# Mutations in a minibinder against a DUF4387 protein

The target is a DUF4387 domain-containing protein.

Target sequence: MTTTKLSELAKTIRSKNAGTDKITFDIIFREQETYDRVKKSGVLSRERVCAILGLPERRLTDFVEYDPAFAIKFTISRVRPSGSPGDPDIFGAQQYAPFLDVKVPL

Starting binder sequence: SIDLNQDVKGFSRRERRELERALKREVRKLKRRVEFWRRLVERAEAEEGPESERAIELRRELEKVQKPMREYLWFMILNGFNMVDVQ

This is the structural model for those sequences.
């Protein structure tokens, strides 16, 4: 089965800090057909975005398929490590990177 | 009409607030127009089928309103404007 990278289908893939304890992701498509195809494929379900990020599902605090904008928007919480090397800014503006190579079936 | 290609990085808090209110007003007007056309599409699809000539024509009219609305929504999302009142 032929697949395409999510980065080649999306208009926008980005992440951004939301305050001090959350990160928001926006994945936006130009056309209805592409948006519907990605949604139906399940590659960006609640479960799959958590798996892609290596996070338990409770860390996903919001997940919205905003159909009028052809956008999938979701937010994760961060828990500050108690002095460990797990620095919270490791995942700063680069959090979207694991989504670039997500394979989407035709 | 609002320029959706403008750069808002240098806007003051007042300018951003004024632009946000204007964007929300335009989206709300477009949402009412979308709802009008969507109801016509839904009726035609139920009565004549989704591949009927009437349903196809009405979906084209709906897209003429949905496309401008989507451009406003993209601008608002990408520039960090509040989306709560227009969801």
């Amino acid at each position: 089965m032929t697949t395409t990278k999510l980065s080649e289908l999306a208009k926008t893939i980005r992440s951004k800090n939301a305050g001090t304890d959350k990160i928001t992701f926006d994945i936006i498509f130009r056309e209805q057909e592409t948006y519907d195809r990605v949604k139906k494929s399940g590659v960006l379900s609640r479960e799959r975005v958590c798996a892609i990020l290596g996070l338990p599902e409770r860390r996903l605090t919001d997940f919205v398929e905003y159909d009028p904008a052809f956008a999938i928007k979701f937010t994760i919480s961060r828990v500050r490590p108690s002095g460990s090397p797990g620095d919270p800014d490791i995942f700063g503006a680069q959090q979207y990177a694991p989504f670039l190579d997500v394979k989407v079936p035709l | 009409s609002i320029d959706l290609n403008q750069d808002v990085k240098g806007f003051s808090r007042r300018e951003r607030r004024e632009l946000e209110r204007a964007l929300k007003r335009e989206v709300r007007k477009l949402k009412r127009r979308v709802e009008f056309w969507r109801r016509l599409v839904e009726r035609a699809e139920a009565e004549e089928g989704p591949e009927s000539e009437r349903a196809i024509e009405l979906r084209r009219e709906l897209e003429k309103v949905q496309k401008p609305m989507r451009e406003y929504l993209w601008f608002m999302i990408l520039n960090g404007f509040n989306m709560v009142d227009v969801q």

All structures and outcomes here are computed rather than measured, so real binding may differ from what is described.

## The binding face of the second helix

What happens when binder Trp74, in the second helix, changes to Asp? The mutant is far inferior by the score to the parent, meaning the best design so far, here the starting sequence. Trp74 touches target Lys11, Ile28, Arg30 and Ala69 and forms a hydrogen bond with the Ala69 backbone. Small, charged Asp can neither cover that surface nor donate that bond, which may be why no reliable complex is predicted.

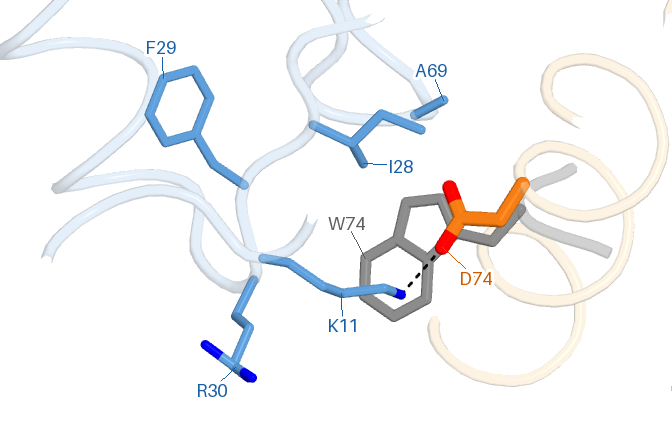
Binder Trp74 to Asp near target Lys11, Ile28, Arg30 and Ala69, with the old side chain in gray, the new one in orange and target residues in blue. Dashes in these pictures mark polar contacts in a single prediction; a bond that most other predictions lack is treated as absent in the text.

How does Arg70 to Phe, one turn earlier in the binder helix, fare? It is computed to be strongly unfavorable. Arg70 lies against target Ala69 and Phe70, whereas the mutant cannot be placed with confidence. A rigid ring may be a poor substitute for a long, flexible chain with a charged tip.

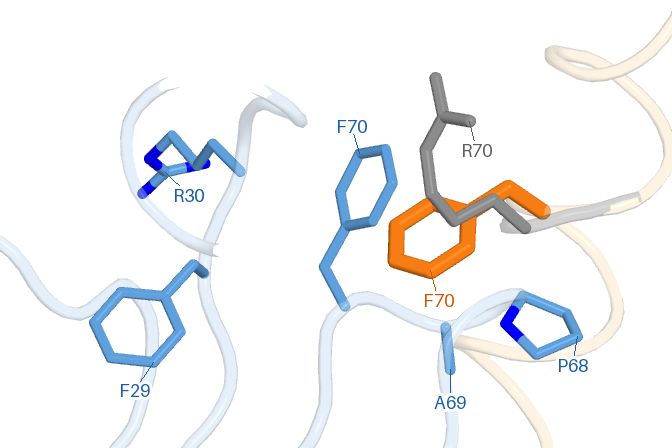
Binder Arg70 to Phe, overlaid on the parent's pose, with target Pro68, Ala69 and Phe70.

Does exchanging isomers, binder Leu73 to Ile, make a difference? Yes, this mutant is inferior by the score. Leu73 reaches from the second helix to target Tyr66, Pro68 and Ala69, and Ile keeps Tyr66 and Ala69 but loses Pro68. Both residues are hydrophobic, so the likely cause is shape: Ile branches closer to the backbone.

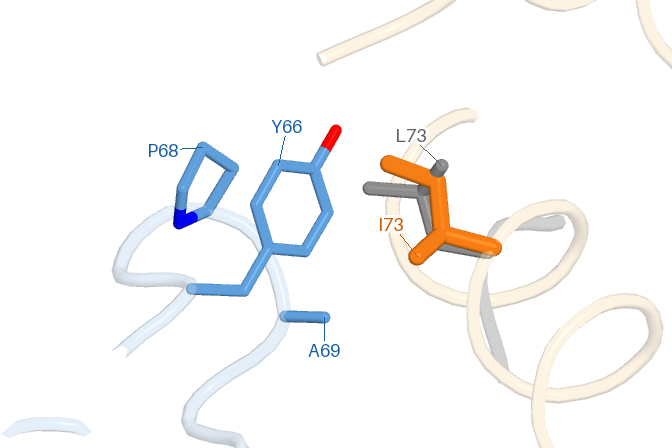
Binder Leu73 to Ile beside target Tyr66, Pro68 and Ala69.

What about Ile77 to Tyr, a turn further along the binder? The mutation is computed to be very unfavorable. In the parent, Ile77 rests against Tyr66 on a target strand, but with Tyr the binding arrangement becomes uncertain. The larger ring may not fit the space that compact Ile occupies.

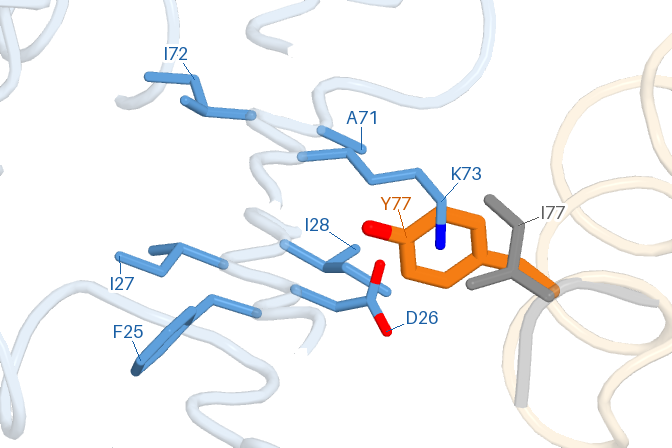
Binder Ile77 to Tyr, overlaid on the parent's pose, with target Asp26, Ile28, Ala71 and Lys73.

How does another aromatic residue do in binder Trp74 to Phe? By the score it is far inferior, and no dependable pose emerges. Phe offers less surface for the patch around target Ile28 and lacks the ring NH that bonds to the target Ala69 backbone. Being aromatic is apparently not enough.

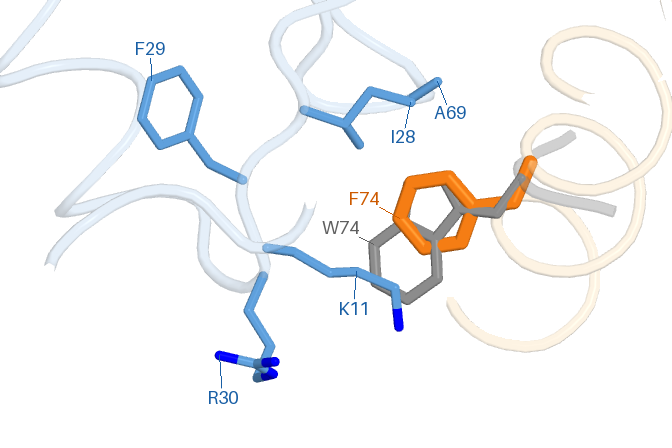
Binder Trp74 to Phe among target Lys11, Ile28, Arg30 and Ala69.

What does a charge reversal, binder Arg70 to Asp, do? Its computed effect is strongly unfavorable, and the binder's position is left unresolved. Asp is probably too short to reproduce the contacts of Arg with target Ala69 and Phe70, and it also tends to destabilize helices.

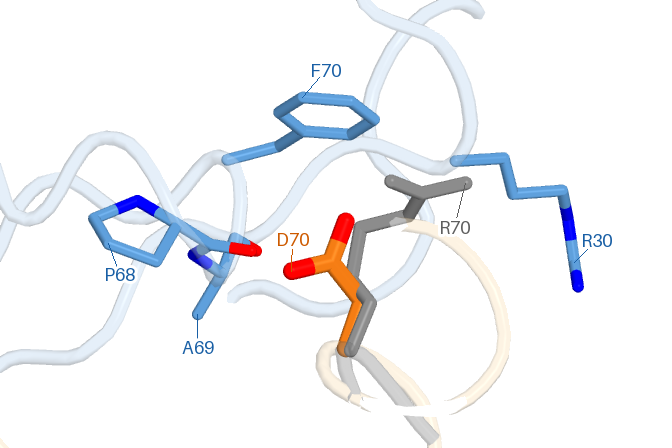
Binder Arg70 to Asp, overlaid on the parent's pose, with target Arg30, Ala69 and Phe70.

And a positive charge, through binder Ile77 to Lys? This mutant is far inferior by the score. No trustworthy complex is predicted, so its contacts are unknown. Replacing the nonpolar partner of target Tyr66 may put a charge where it is costly to shield from water.

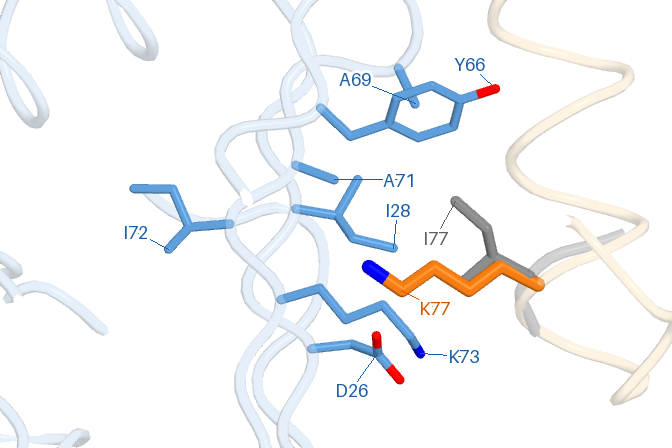
Binder Ile77 to Lys, overlaid on the parent's pose, with target Asp26, Tyr66 and Lys73.

How does the next position in the binder helix respond to Leu78 to Tyr? The mutation is computed to be about neutral, and the parent keeps Leu. Leu78 touches Arg14 and Ile28 on the target's strands, while Tyr78 gives up that packing and shows a hydrogen bond from its own backbone to Arg14. The loss and gain may roughly cancel.

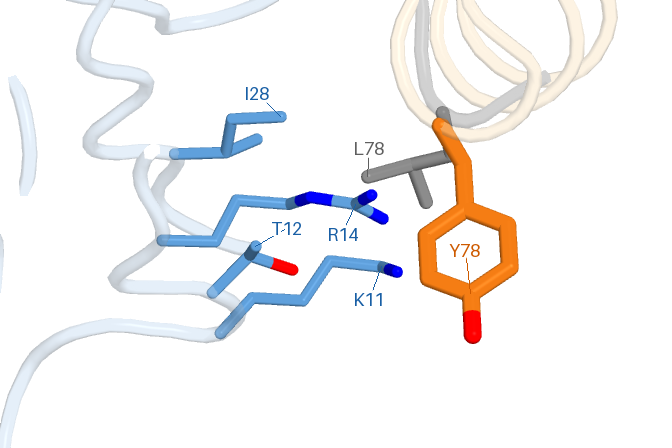
Binder Leu78 to Tyr near target Lys11, Thr12, Arg14 and Ile28.

What follows from an uncharged polar residue, binder Ile77 to Gln? The score rates it far inferior. The parent's contact with target Tyr66 gives way to an uncertain pose. Together with Lys, this suggests that polarity suits the site poorly even without a charge.

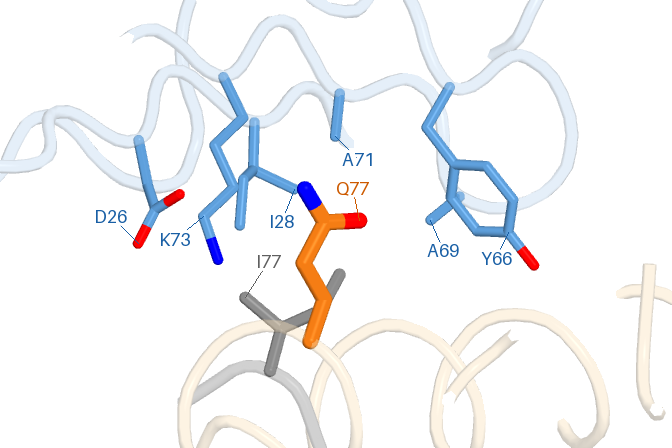
Binder Ile77 to Gln with target Asp26, Ile28, Tyr66 and Ala71.

Where does binder Arg70 to Glu stand? It is computed to be highly unfavorable, with no reliable placement against target Ala69 and Phe70. Glu is longer than Asp and more comfortable in a helix, so helix stability alone is unlikely to explain this position. The reach of Arg, its positive charge or both may matter.

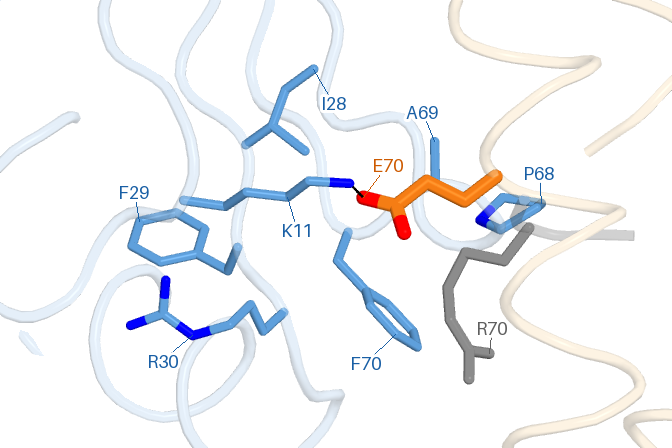
Binder Arg70 to Glu near target Arg30, Pro68, Ala69 and Phe70.

What does a flexible hydrophobic chain bring in binder Trp74 to Met? The result is far inferior by the score, and the complex is poorly defined. Met could in principle touch target Ile28, but it supplies neither the broad flat face of Trp nor a hydrogen bond donor for target Ala69.

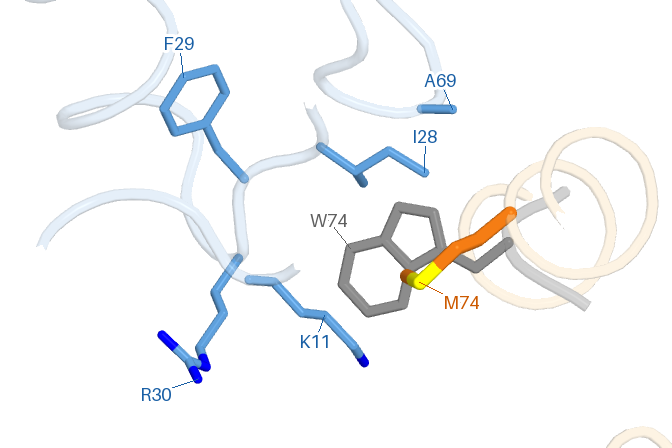
Binder Trp74 to Met among target Lys11, Ile28, Arg30 and Ala69.

How about a ring with a hydroxyl, binder Trp74 to Tyr? This too is computed to be strongly unfavorable, without a credible pose. Tyr can donate a hydrogen bond, but from a different point on a smaller ring. The site by target Ile28 and Ala69 seems to need the particular geometry of Trp, and the starting sequence remains the parent.

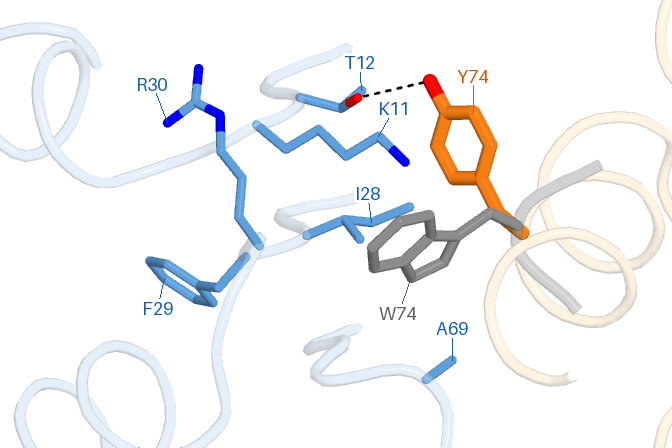
Binder Trp74 to Tyr with target Lys11, Thr12, Ile28 and Ala69.

## The first helix and the edge by target Pro68

Does binder Phe36 to Tyr, in the first helix, have any effect? The mutant is superior by the score and becomes the parent. Neither residue makes a steady contact with the target, so the contacts do not explain the gain. An indirect effect of the added hydroxyl on the binder's own fold is one possibility.

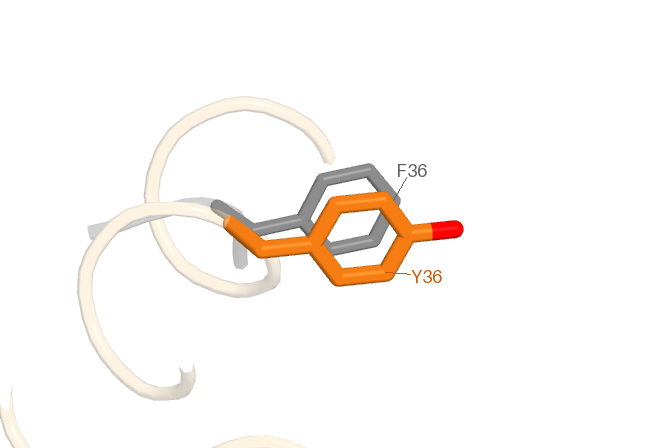
Binder Phe36 to Tyr, with no target residue near enough to draw.

With Tyr36 in place, what comes of binder Met69 to Arg in the second helix? It is computed to be favorable and is carried forward. Met69 only grazes Pro68, in a target helix, whereas Arg settles against it, plausibly using its hydrocarbon stem while its charge stays in water.

Other contacts shift too. The backbone of binder Ile77 gains a hydrogen bond to target Lys73, binder Leu78 reaches target Asp26, and binder Trp74 loses touch with target Arg30. Some of the benefit may therefore come from a small reseating of the helix.

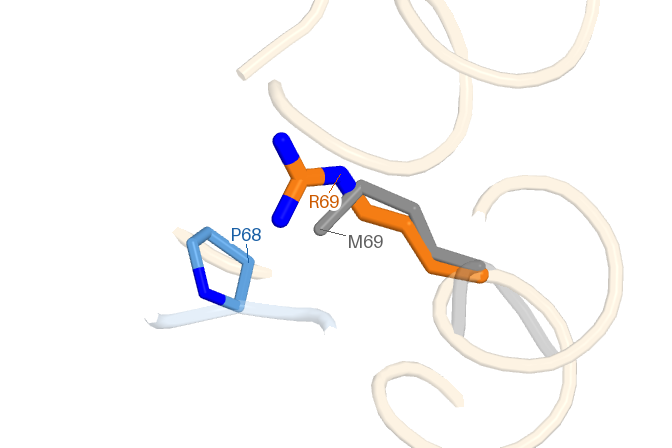
Binder Met69 to Arg beside target Pro68.

## The patch around target Arg14 and Ile28

In the parent carrying Tyr36 and Arg69, how does Leu78 to Trp compare? It is inferior by the score. Binder Leu78 now touches target Arg14, Asp26 and Ile28, and its backbone bonds to Arg14. Trp retains both interactions with Arg14 but loses Asp26 and Ile28.

Next door, binder Ile77 picks up target Asp26 while losing target Tyr66 and its bond to target Lys73. The bulky ring appears to displace its neighbor.

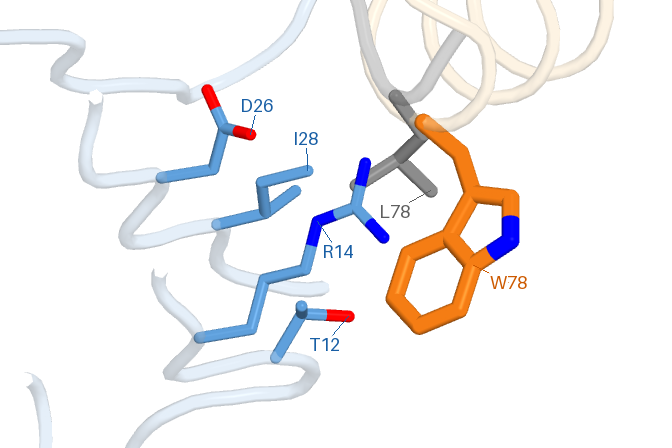
Binder Leu78 to Trp with target Thr12, Arg14, Asp26 and Ile28.

And a smaller ring, binder Leu78 to Phe? The computed effect is strongly unfavorable. Phe keeps the backbone bond to target Arg14 but none of Leu's packing, and binder Ile77 changes partners just as it does with Trp. Losing the packing against Arg14 may explain why Phe trails Trp. Tyr loses it too, yet is neutral in the earlier parent, so the cost of a ring may depend on the hydroxyl or the surrounding sequence.

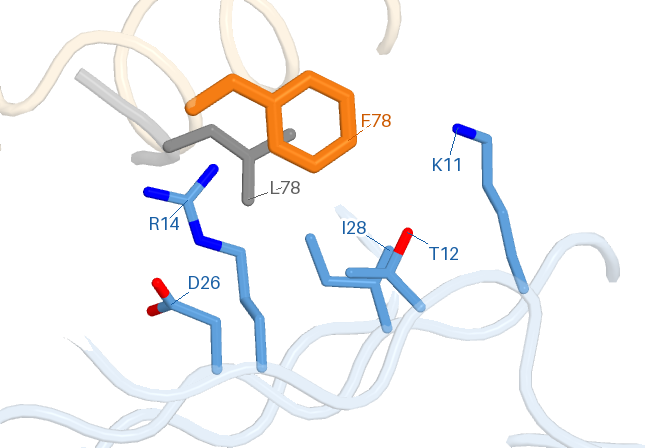
Binder Leu78 to Phe near target Lys11, Arg14, Asp26 and Ile28.

What does binder Trp74 to Phe do in the current parent? Once more it is far inferior by the score. Trp74 here touches target Lys11, Ile28 and Ala69 and still bonds to the Ala69 backbone, while the mutant has no reliable pose. Binder Tyr36 and Arg69 evidently do not compensate for losing Trp.

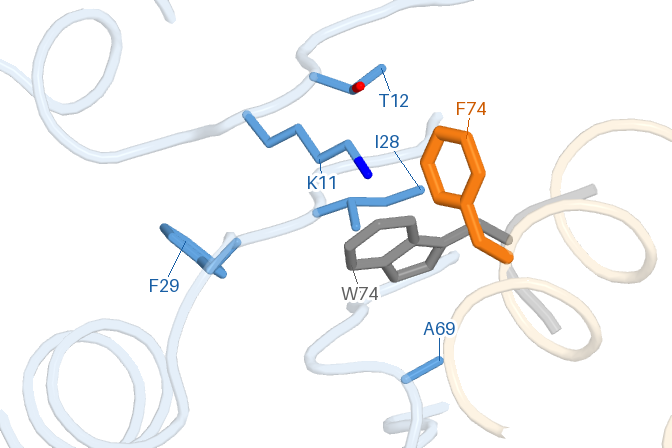
Binder Trp74 to Phe with target Lys11, Thr12, Ile28 and Ala69.

## The surface around target Tyr66

How does Gln87 to Val, in the binder's terminal loop, turn out? The mutation is computed to be favorable, and Val87 joins the parent. Both residues touch target Tyr66 and Pro68, so a change of partners cannot account for the gain. A small nonpolar side chain may simply suit those two rings better than a polar amide does.

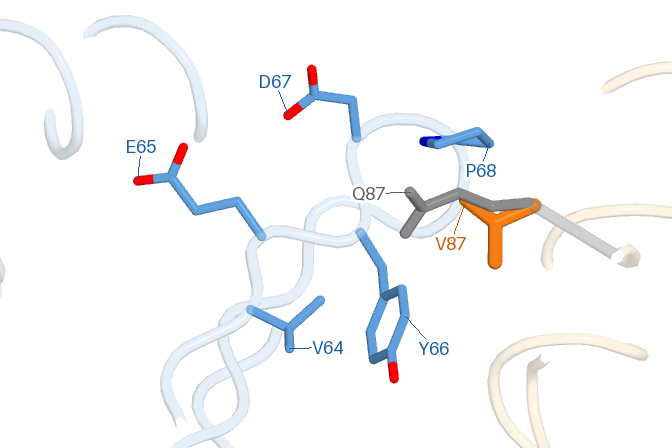
Binder Gln87 to Val beside target Val64, Tyr66 and Pro68.

What results from a hydrophobic exchange in the second helix, binder Ile77 to Met? By the score, the mutant is far inferior, so Ile stays. In this parent Ile77 touches only target Tyr66. Met keeps that contact and adds target Asp26, Ile28 and Ala71, but binder Leu78 loses Asp26. The longer, more flexible chain may intrude on its neighbor, a reminder that touching more residues need not mean a better fit.

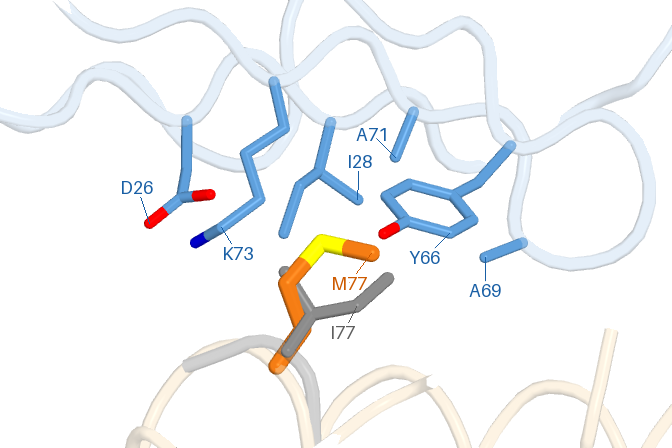
Binder Ile77 to Met among target Asp26, Ile28, Tyr66 and Ala71.

## The interface as a whole

The best design combines Phe36 to Tyr, Met69 to Arg and Gln87 to Val. It is far superior to the start by the score, and its interface is predicted with confidence.

Final binder sequence: SIDLNQDVKGFSRRERRELERALKREVRKLKRRVEYWRRLVERAEAEEGPESERAIELRRELEKVQKPRREYLWFMILNGFNMVDVV

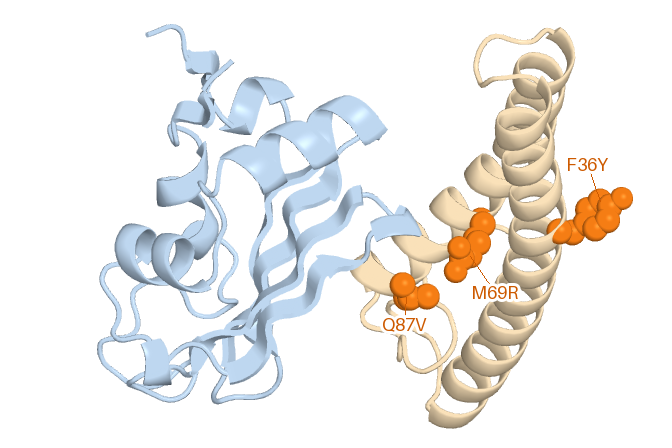
The final complex, with the target in pale blue, the binder in pale orange and side chains that differ from the start as orange spheres.

The predictions favor an interface carried by the binder's second helix. At position 74 they call for Trp, which covers target Lys11, Ile28 and Ala69 and bonds to the Ala69 backbone. At 70 they favor Arg, lying along target Pro68, Ala69 and Phe70, and at 77 compact, nonpolar Ile against target Tyr66. Leu suits binder position 73, next to target Pro68 and Ala69, and also position 78, where it spans target Arg14, Asp26 and Ile28.

Around this core, the predictions prefer binder Arg69 against target Pro68 and binder Val87 against target Tyr66 and Pro68. Binder Tyr36 helps without a steady contact, and binder Met83 touches target Tyr66 but is untested.

On the binder, they argue against smaller residues at 74, even aromatic ones, against acids or Phe at 70, against Ile at 73, and against longer or polar side chains at 77. Aromatic rings at 78 are neutral at best. Across these core positions, predicted binding appears to depend on side chain shape as well as chemical class.